Minibinder variants against Listeria welshimeri phosphopantetheine adenylyltransferase

The binder covers a largely nonpolar helical face of phosphopantetheine adenylyltransferase from Listeria welshimeri serovar 6b, along with neighboring loops rich in polar and charged side chains. It is a helical minibinder of 84 residues. All structures described here, and all verdicts on whether a replacement helps or harms binding, come from computation rather than measurement.

Target sequence: MGNKIAVIPGTFDPITNGHLDIIERAAKIFDVLYVAVLNNSSKKPLFTVEERMEMIKQVTAHLPNVAVESASGLTVDYAAKRGATAIVRGLRAVSDFEYEMQIASMNRTLNAEIETFFVMTNTKYSFLSSSMVKEVAQYQGDISELVPEMVNRAIQVKFNK

Starting binder sequence: HVTKEEFREAVLATQDFMGDFRDAFPGFDPEDFRRMSKEEQREFLLAAIKSFGPKYGRLYELLEADRAVLDVAVFLAFSWWFSD

Here is the predicted structure of the unmutated complex.
Amino acid sequence: MGNKIAVIPGTFDPITNGHLDIIERAAKIFDVLYVAVLNNSSKKPLFTVEERMEMIKQVTAHLPNVAVESASGLTVDYAAKRGATAIVRGLRAVSDFEYEMQIASMNRTLNAEIETFFVMTNTKYSFLSSSMVKEVAQYQGDISELVPEMVNRAIQVKFNK
Amino acid sequence: HVTKEEFREAVLATQDFMGDFRDAFPGFDPEDFRRMSKEEQREFLLAAIKSFGPKYGRLYELLEADRAVLDVAVFLAFSWWFSD
Repeated sequence: MGNKIAVIPGTFDPITNGHLDIIERAAKIFDVLYVAVLNNSSKKPLFTVEERMEMIKQVTAHLPNVAVESASGLTVDYAAKRGATAIVRGLRAVSDFEYEMQIASMNRTLNAEIETFFVMTNTKYSFLSSSMVKEVAQYQGDISELVPEMVNRAIQVKFNK
Repeated sequence: HVTKEEFREAVLATQDFMGDFRDAFPGFDPEDFRRMSKEEQREFLLAAIKSFGPKYGRLYELLEADRAVLDVAVFLAFSWWFSD
């Protein structure tokens, strides 16, 4: 088997310790891992695409086989362009598994050469999402255990200034 | 019903539309969409797409032609607001 290449797509607004856990575990499985920041996220992202990419690059700098890029259009087209045969998604306890299956089914319809793999989130992050982080931080709650430290500082700047 | 290429076209155009909708209606509350019935969500999406004029005329035609593709578009709109 040649190089095993995967894509982890997401908005990462911002990246959380749950995302990082999935990225680190996928980086052990695949020869190359593209973390793809989607440019078609929710209606008002807290961070620009450039800010999100920079945060991800910094927190994944210890992973030599991880590349961080922005992506637009169809995720499967981006994956194919990079030679990937896999899309990796995290599943959390609060995730709607039927929802994730519907995304995977749509992607297979769009390109049958690309398979979706699910990685179960570490139980300590089972409730963790970018939206929850932003909500907690908006009300001045402590997010230091939910996100990497540099992300914590970036969020404090957004909400305290 | 639509071809595979038309399905790809509709998925891509829906994603583009959601970006334009975000920019045009920054005060829209996605919880209003979540509270709609499935039929109301279909009607809302078609009306919103139509309101953007000819840029999304082709998308509108594809969604009108095939209920299954319309349901995928509604799913994509939902995922735009409530995923991750």

At the start, Phe7, Val11 and Leu12 in the binder's first helix lie across a target patch that includes Leu74, Met106 and Leu110, while binder Arg8 forms a salt bridge with target Asp77. From the fifth helix, Val72, Phe75, Leu76 and Ser79 cover target Tyr99, Gln102, Ile103 and Met106, and binder Trp80 rests against target Asn40 and Ser41. Each mutant is compared with the parent sequence, meaning the best design up to that point.

The double mutant Pro26Asp with Asp84Gln underperforms in silico. Both are loop positions: binder Pro26 grazes target Lys43, and the C-terminal Asp84 lies loosely beside target Thr11, Phe12, His19 and Ser130. The mutant cannot be placed reliably on the target, so its contacts are unknown and neither replacement can be blamed alone.

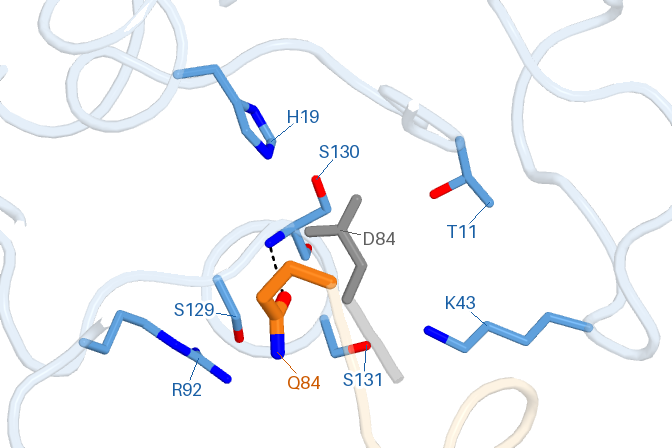
Asp84Gln, with the old side chain in gray, the new one in orange and target residues including Thr11, His19 and Ser130 in blue. Dashes in these pictures mark polar contacts in a single prediction; the text counts only contacts that most of the models share.

With Asp84Ser alone, predicted binding is weaker. Serine shortens the side chain and removes its negative charge, which suggests that the site near target His19 prefers a carboxylate. No dependable model of the bound mutant is available to confirm this.

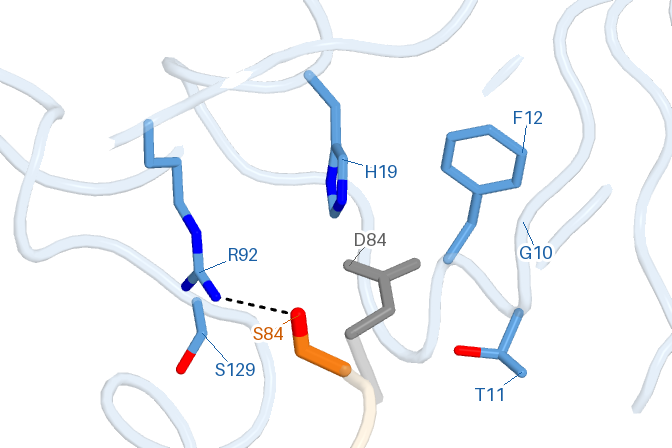
Asp84Ser, shown with target Thr11, Phe12, His19 and Arg92.

Lys4Arg, in the first helix, is predicted to be neutral. The lysine only brushes target Thr109 and Leu110, whereas arginine donates a hydrogen bond to the Leu110 backbone. Elsewhere, binder Pro30 loses contact with target Lys43. A hydrogen bond at the edge of an interface competes with water and may be worth little. Lys4 stays.

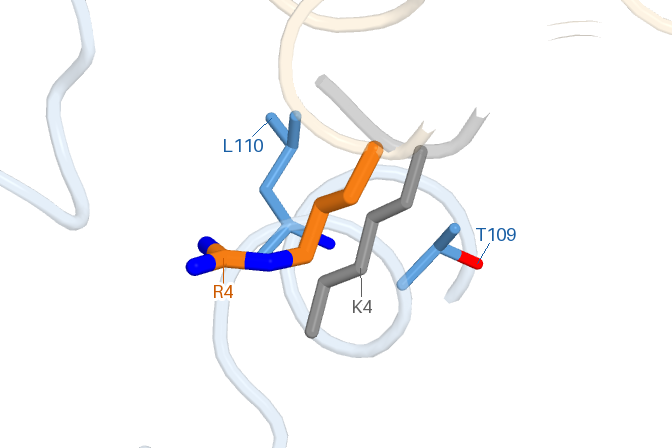
Lys4Arg beside target Thr109 and Leu110.

The calculation neither favors nor disfavors Asp29Ser, and it is not kept. This loop aspartate has only a marginal contact with target Lys43, so its charge may contribute little, although the mutant's bound arrangement is too uncertain to show what serine does.

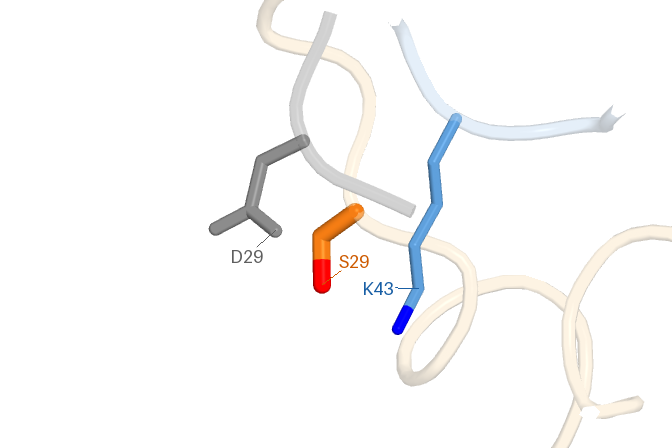
Asp29Ser near target Lys43.

Pro26Glu combined with Asp84Gln is predicted to be deleterious. The light contacts of binder Pro26 with target Lys43, and of binder Asp84 around target His19, cannot be compared with new ones because the mutant has no trustworthy placement. Loss of Asp84 is common to the mutants that have underperformed so far, but a cost from replacing the proline is also possible.

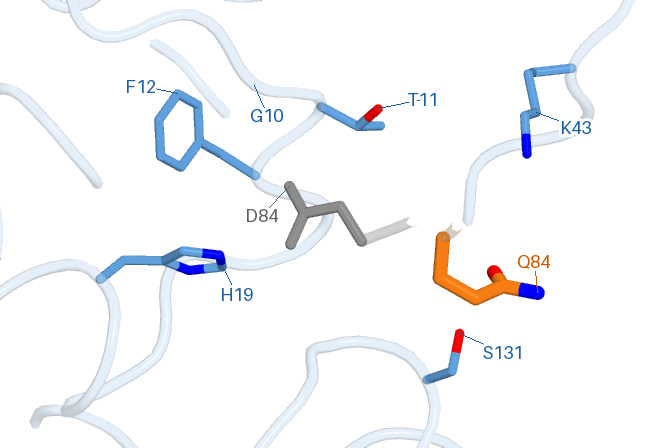
Asp84Gln, shown with target Thr11, Phe12, His19 and Lys43.

Leu76Val, in the fifth helix, leaves predicted binding about the same. Leucine sits against target Met106, which the shorter valine scarcely reaches, and the contact between binder Pro30 and target Lys43 disappears. Binder Phe7, Val11 and Val72 also cover Met106, perhaps making the smaller side chain tolerable. The starting design remains the parent sequence.

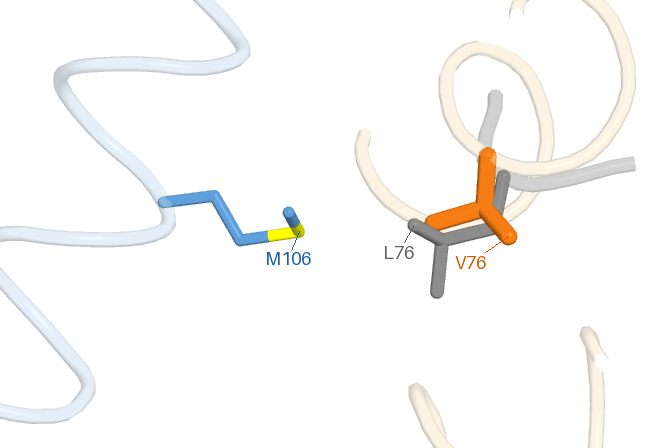
Leu76Val next to target Met106.

Arg22Asp, in the first helix, outperforms the parent sequence in silico and is carried forward. The arginine lies against target Lys43, bringing like charges together. Aspartate makes only a glancing contact with target Ser42, while binder Trp80 gains a backbone-to-backbone hydrogen bond with that serine and binder Pro30 leaves target Lys43. No salt bridge appears, so relief of charge repulsion is a plausible explanation.

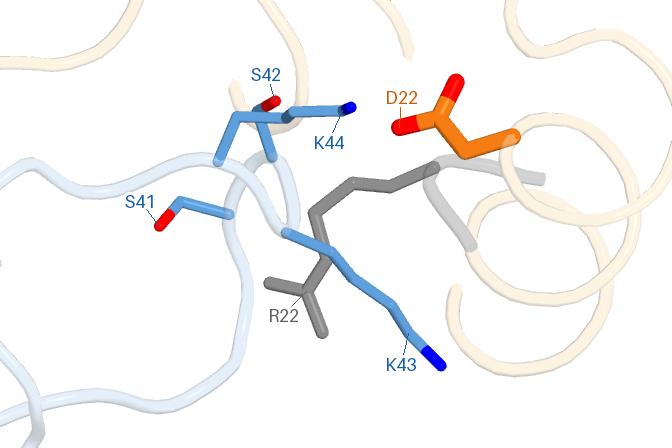
Arg22Asp with target Ser41, Ser42, Lys43 and Lys44.

Together, Asp71Thr and Phe78Leu in the fifth helix are predicted to stabilize the complex, and both join the parent sequence. Position 71 has no persistent target contact as either residue, and leucine gives up the faint contact of Phe78 with target Tyr99. The gains are elsewhere: binder Phe75 reaches target Glu98, and binder Asp84 forms hydrogen bonds with the target's Thr11 backbone and His19. Removing a charge or a bulky ring may let the helix settle differently, but the two effects cannot be separated.

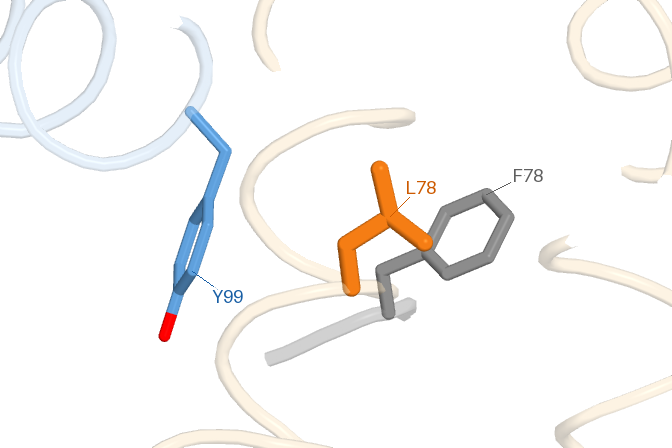
Phe78Leu beside target Tyr99.

Ser83Glu, in the C-terminal loop, is favored by the calculation and is adopted. Serine hardly engages target Thr11, Arg89 or Tyr99. Glutamate lies against Thr11 and hydrogen-bonds to it through the binder backbone, forms a salt bridge with Arg89 and makes a hydrogen bond to Tyr99. Its greater reach and negative charge appear to suit this polar site in this parent sequence.

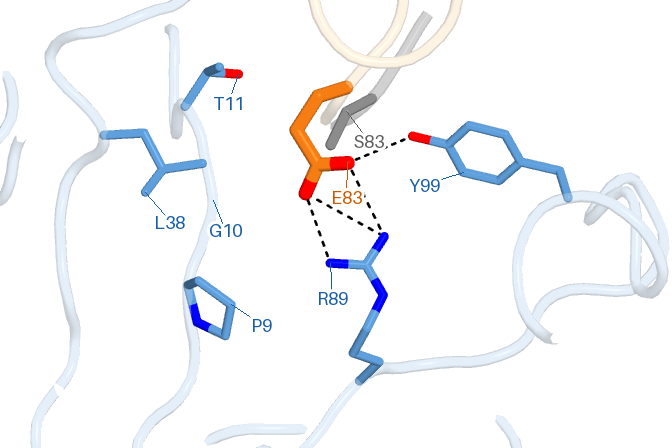
Ser83Glu among target Thr11, Leu38, Arg89 and Tyr99.

Asp84Pro is predicted to destabilize the complex. In the parent sequence, Asp84 now makes backbone hydrogen bonds with target Thr11 and Phe12, hydrogen bonds with His19 and Ser130, a contact with Ser129 and a salt bridge with Arg92. Proline merely leans on Arg92. Binder Glu83 rearranges at target Thr11, and binder Trp80 loses its bond to target Ser42, though binder Leu12 gains contact with target Gly73. Proline has neither a backbone NH nor an acidic side chain, which probably explains why it cannot support the network.

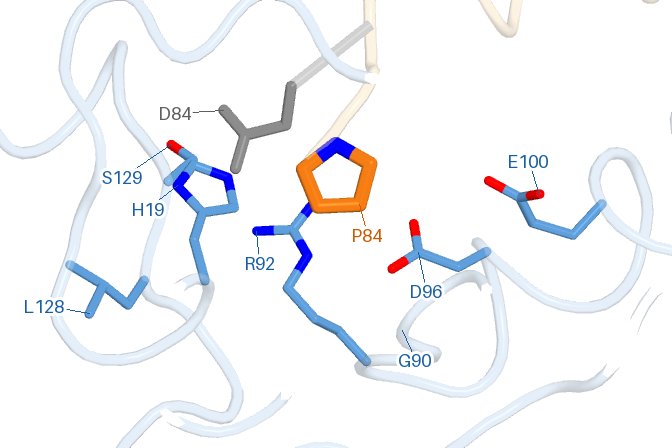
Asp84Pro, shown with target His19, Arg92 and Ser129.

Predicted binding is stronger with Phe75Ala, in the fifth helix, and this mutant becomes the parent sequence. Phenylalanine contacts target Glu98, Tyr99 and Gln102, while alanine keeps the latter two and meets Ile103. Target Glu98 now forms a salt bridge with Lys38 in the binder's third helix. The small side chain may allow a closer fit and leave room for that pairing, outweighing the lost hydrogen bonds from binder Trp80 to target Ser42 and from binder Glu83 to target Tyr99.

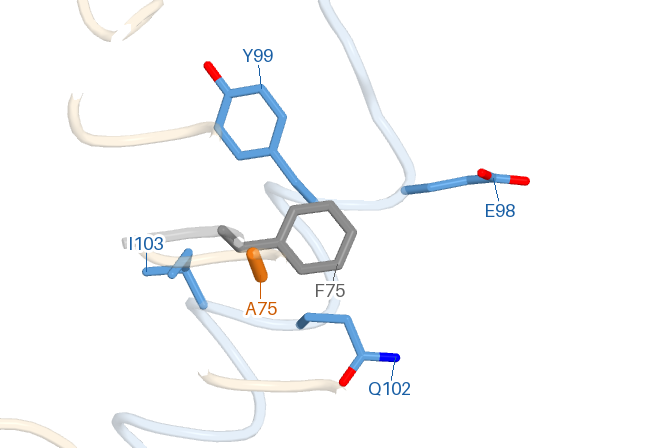
Phe75Ala facing target Glu98, Tyr99, Gln102 and Ile103.

Glu83Ser, which restores the starting residue, is predicted to be beneficial and is kept. By this stage the glutamate touches target Leu38 and pairs with Arg89, whereas serine only skims target Thr11, Arg89, Tyr99 and Glu100. Binder Val11 gains contact with target Leu74, and binder Asp84 rests against target His19 while losing hydrogen bonds to the His19 and Ser130 side chains. These contacts do not explain the improvement. Since Phe75Ala is the only change retained between the opposite swaps, the preference at position 83 may depend on position 75.

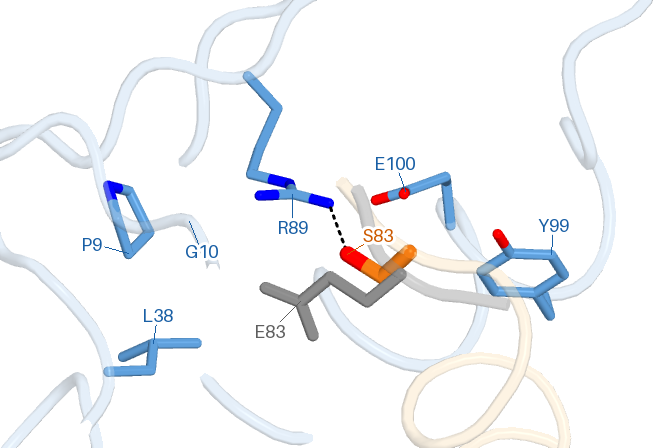
Glu83Ser among target Leu38, Arg89, Tyr99 and Glu100.

Ala75Trp underperforms in silico by a wide margin. Like the earlier phenylalanine, tryptophan contacts target Glu98, Tyr99 and Gln102. Alanine's contact with target Ile103 is lost, as is the salt bridge between binder Lys38 and target Glu98. Binder Asp84 recovers its hydrogen bonds to target His19 and Ser130, evidently without compensating. Both aromatic residues fare worse than alanine, suggesting that there is little room here.

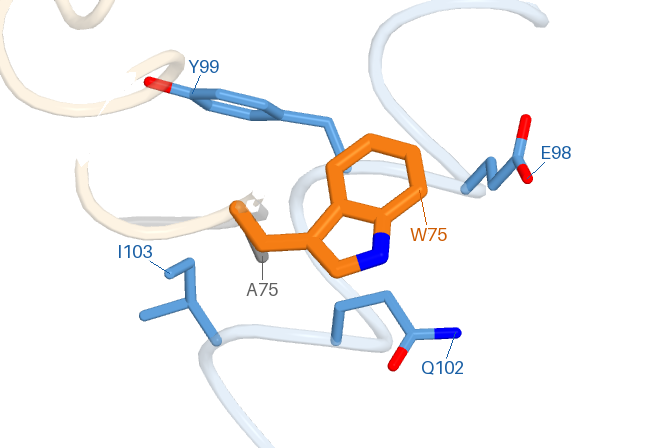
Ala75Trp facing target Glu98, Tyr99 and Gln102.

Gln15Asn with Arg34Lys is predicted to make no appreciable difference, and neither is retained. In the first helix, Gln15 lightly touches target Asn40, Gly73 and Leu74, and the shorter asparagine holds no lasting contact. In the second helix, arginine and lysine both sit at the fringe of target Asp96. Conservative replacements at such peripheral positions probably have little to alter.

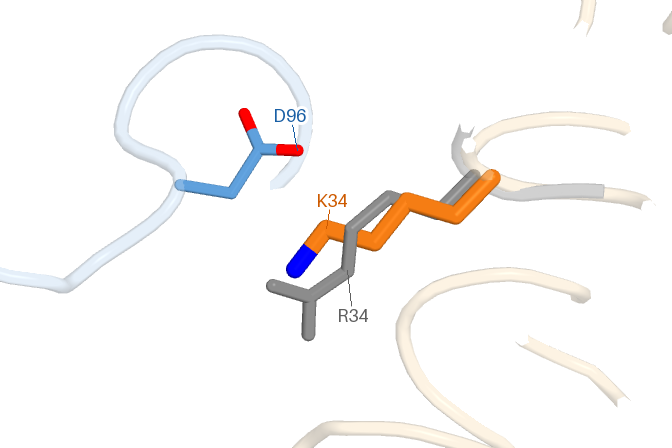
Arg34Lys near target Asp96.

Val72Leu, in the fifth helix, is disfavored by the calculation, so valine stays. Both side chains rest on target Met106, and the contacts give no clear reason for the difference. The longer leucine may fit less comfortably between the helices.

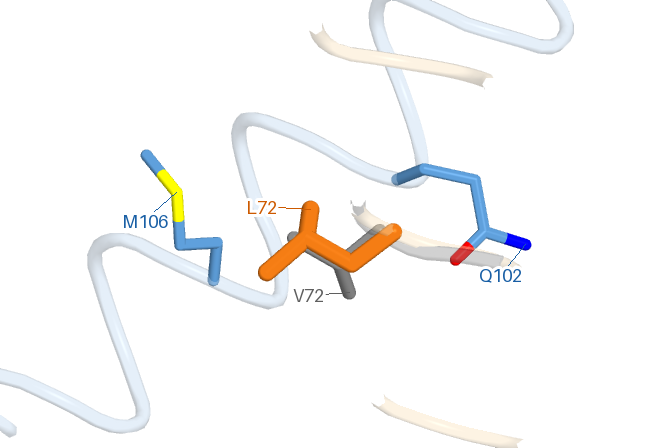
Val72Leu beside target Gln102 and Met106.

The best design overall carries Arg22Asp, Asp71Thr, Phe75Ala and Phe78Leu, with position 83 back to serine. It far outperforms the starting design in silico, and its interface is modelled with confidence. In that model, binder Asp22 lies against target Lys43 and binder Leu78 against target Tyr99.

Final binder sequence: HVTKEEFREAVLATQDFMGDFDDAFPGFDPEDFRRMSKEEQREFLLAAIKSFGPKYGRLYELLEADRAVLTVAVALALSWWFSD

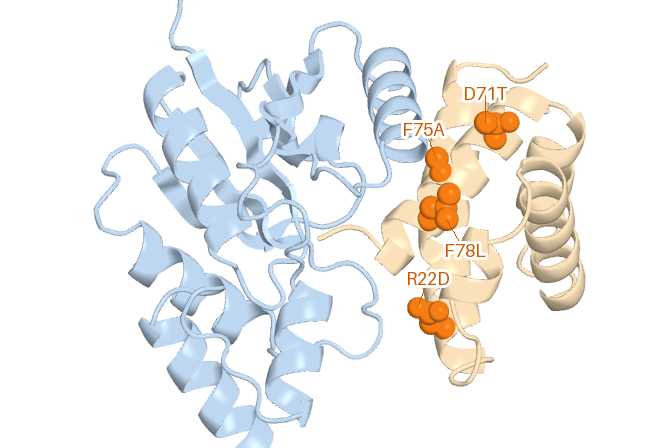
The whole final complex, with the target in pale blue, the binder in pale orange and side chains that differ from the start as orange spheres.

The predictions favor a binder that covers target Leu74, Ile103, Met106 and Leu110 with nonpolar side chains, here Phe7, Val11, Leu12, Val72 and Leu76, and sets Trp80 against target Asn40 and Ser41. Opposite target Tyr99 and Ile103, the favored design has the small residues Ala75 and Ser79. Complementary charges surround this core: binder Arg8 and Lys38 pair with target Asp77 and Glu98, binder Asp22 faces target Lys43, and the terminal Asp84 pairs with target Arg92 while its backbone bonds to target Thr11 and Phe12. Binder Thr71 and Leu78 are supported only as a pair, and serine is preferred to glutamate at position 83 once Ala75 is present. On the binder, the predictions argue against arginine at position 22, leucine at 72, a large aromatic ring at 75 and replacing the aspartate at 84.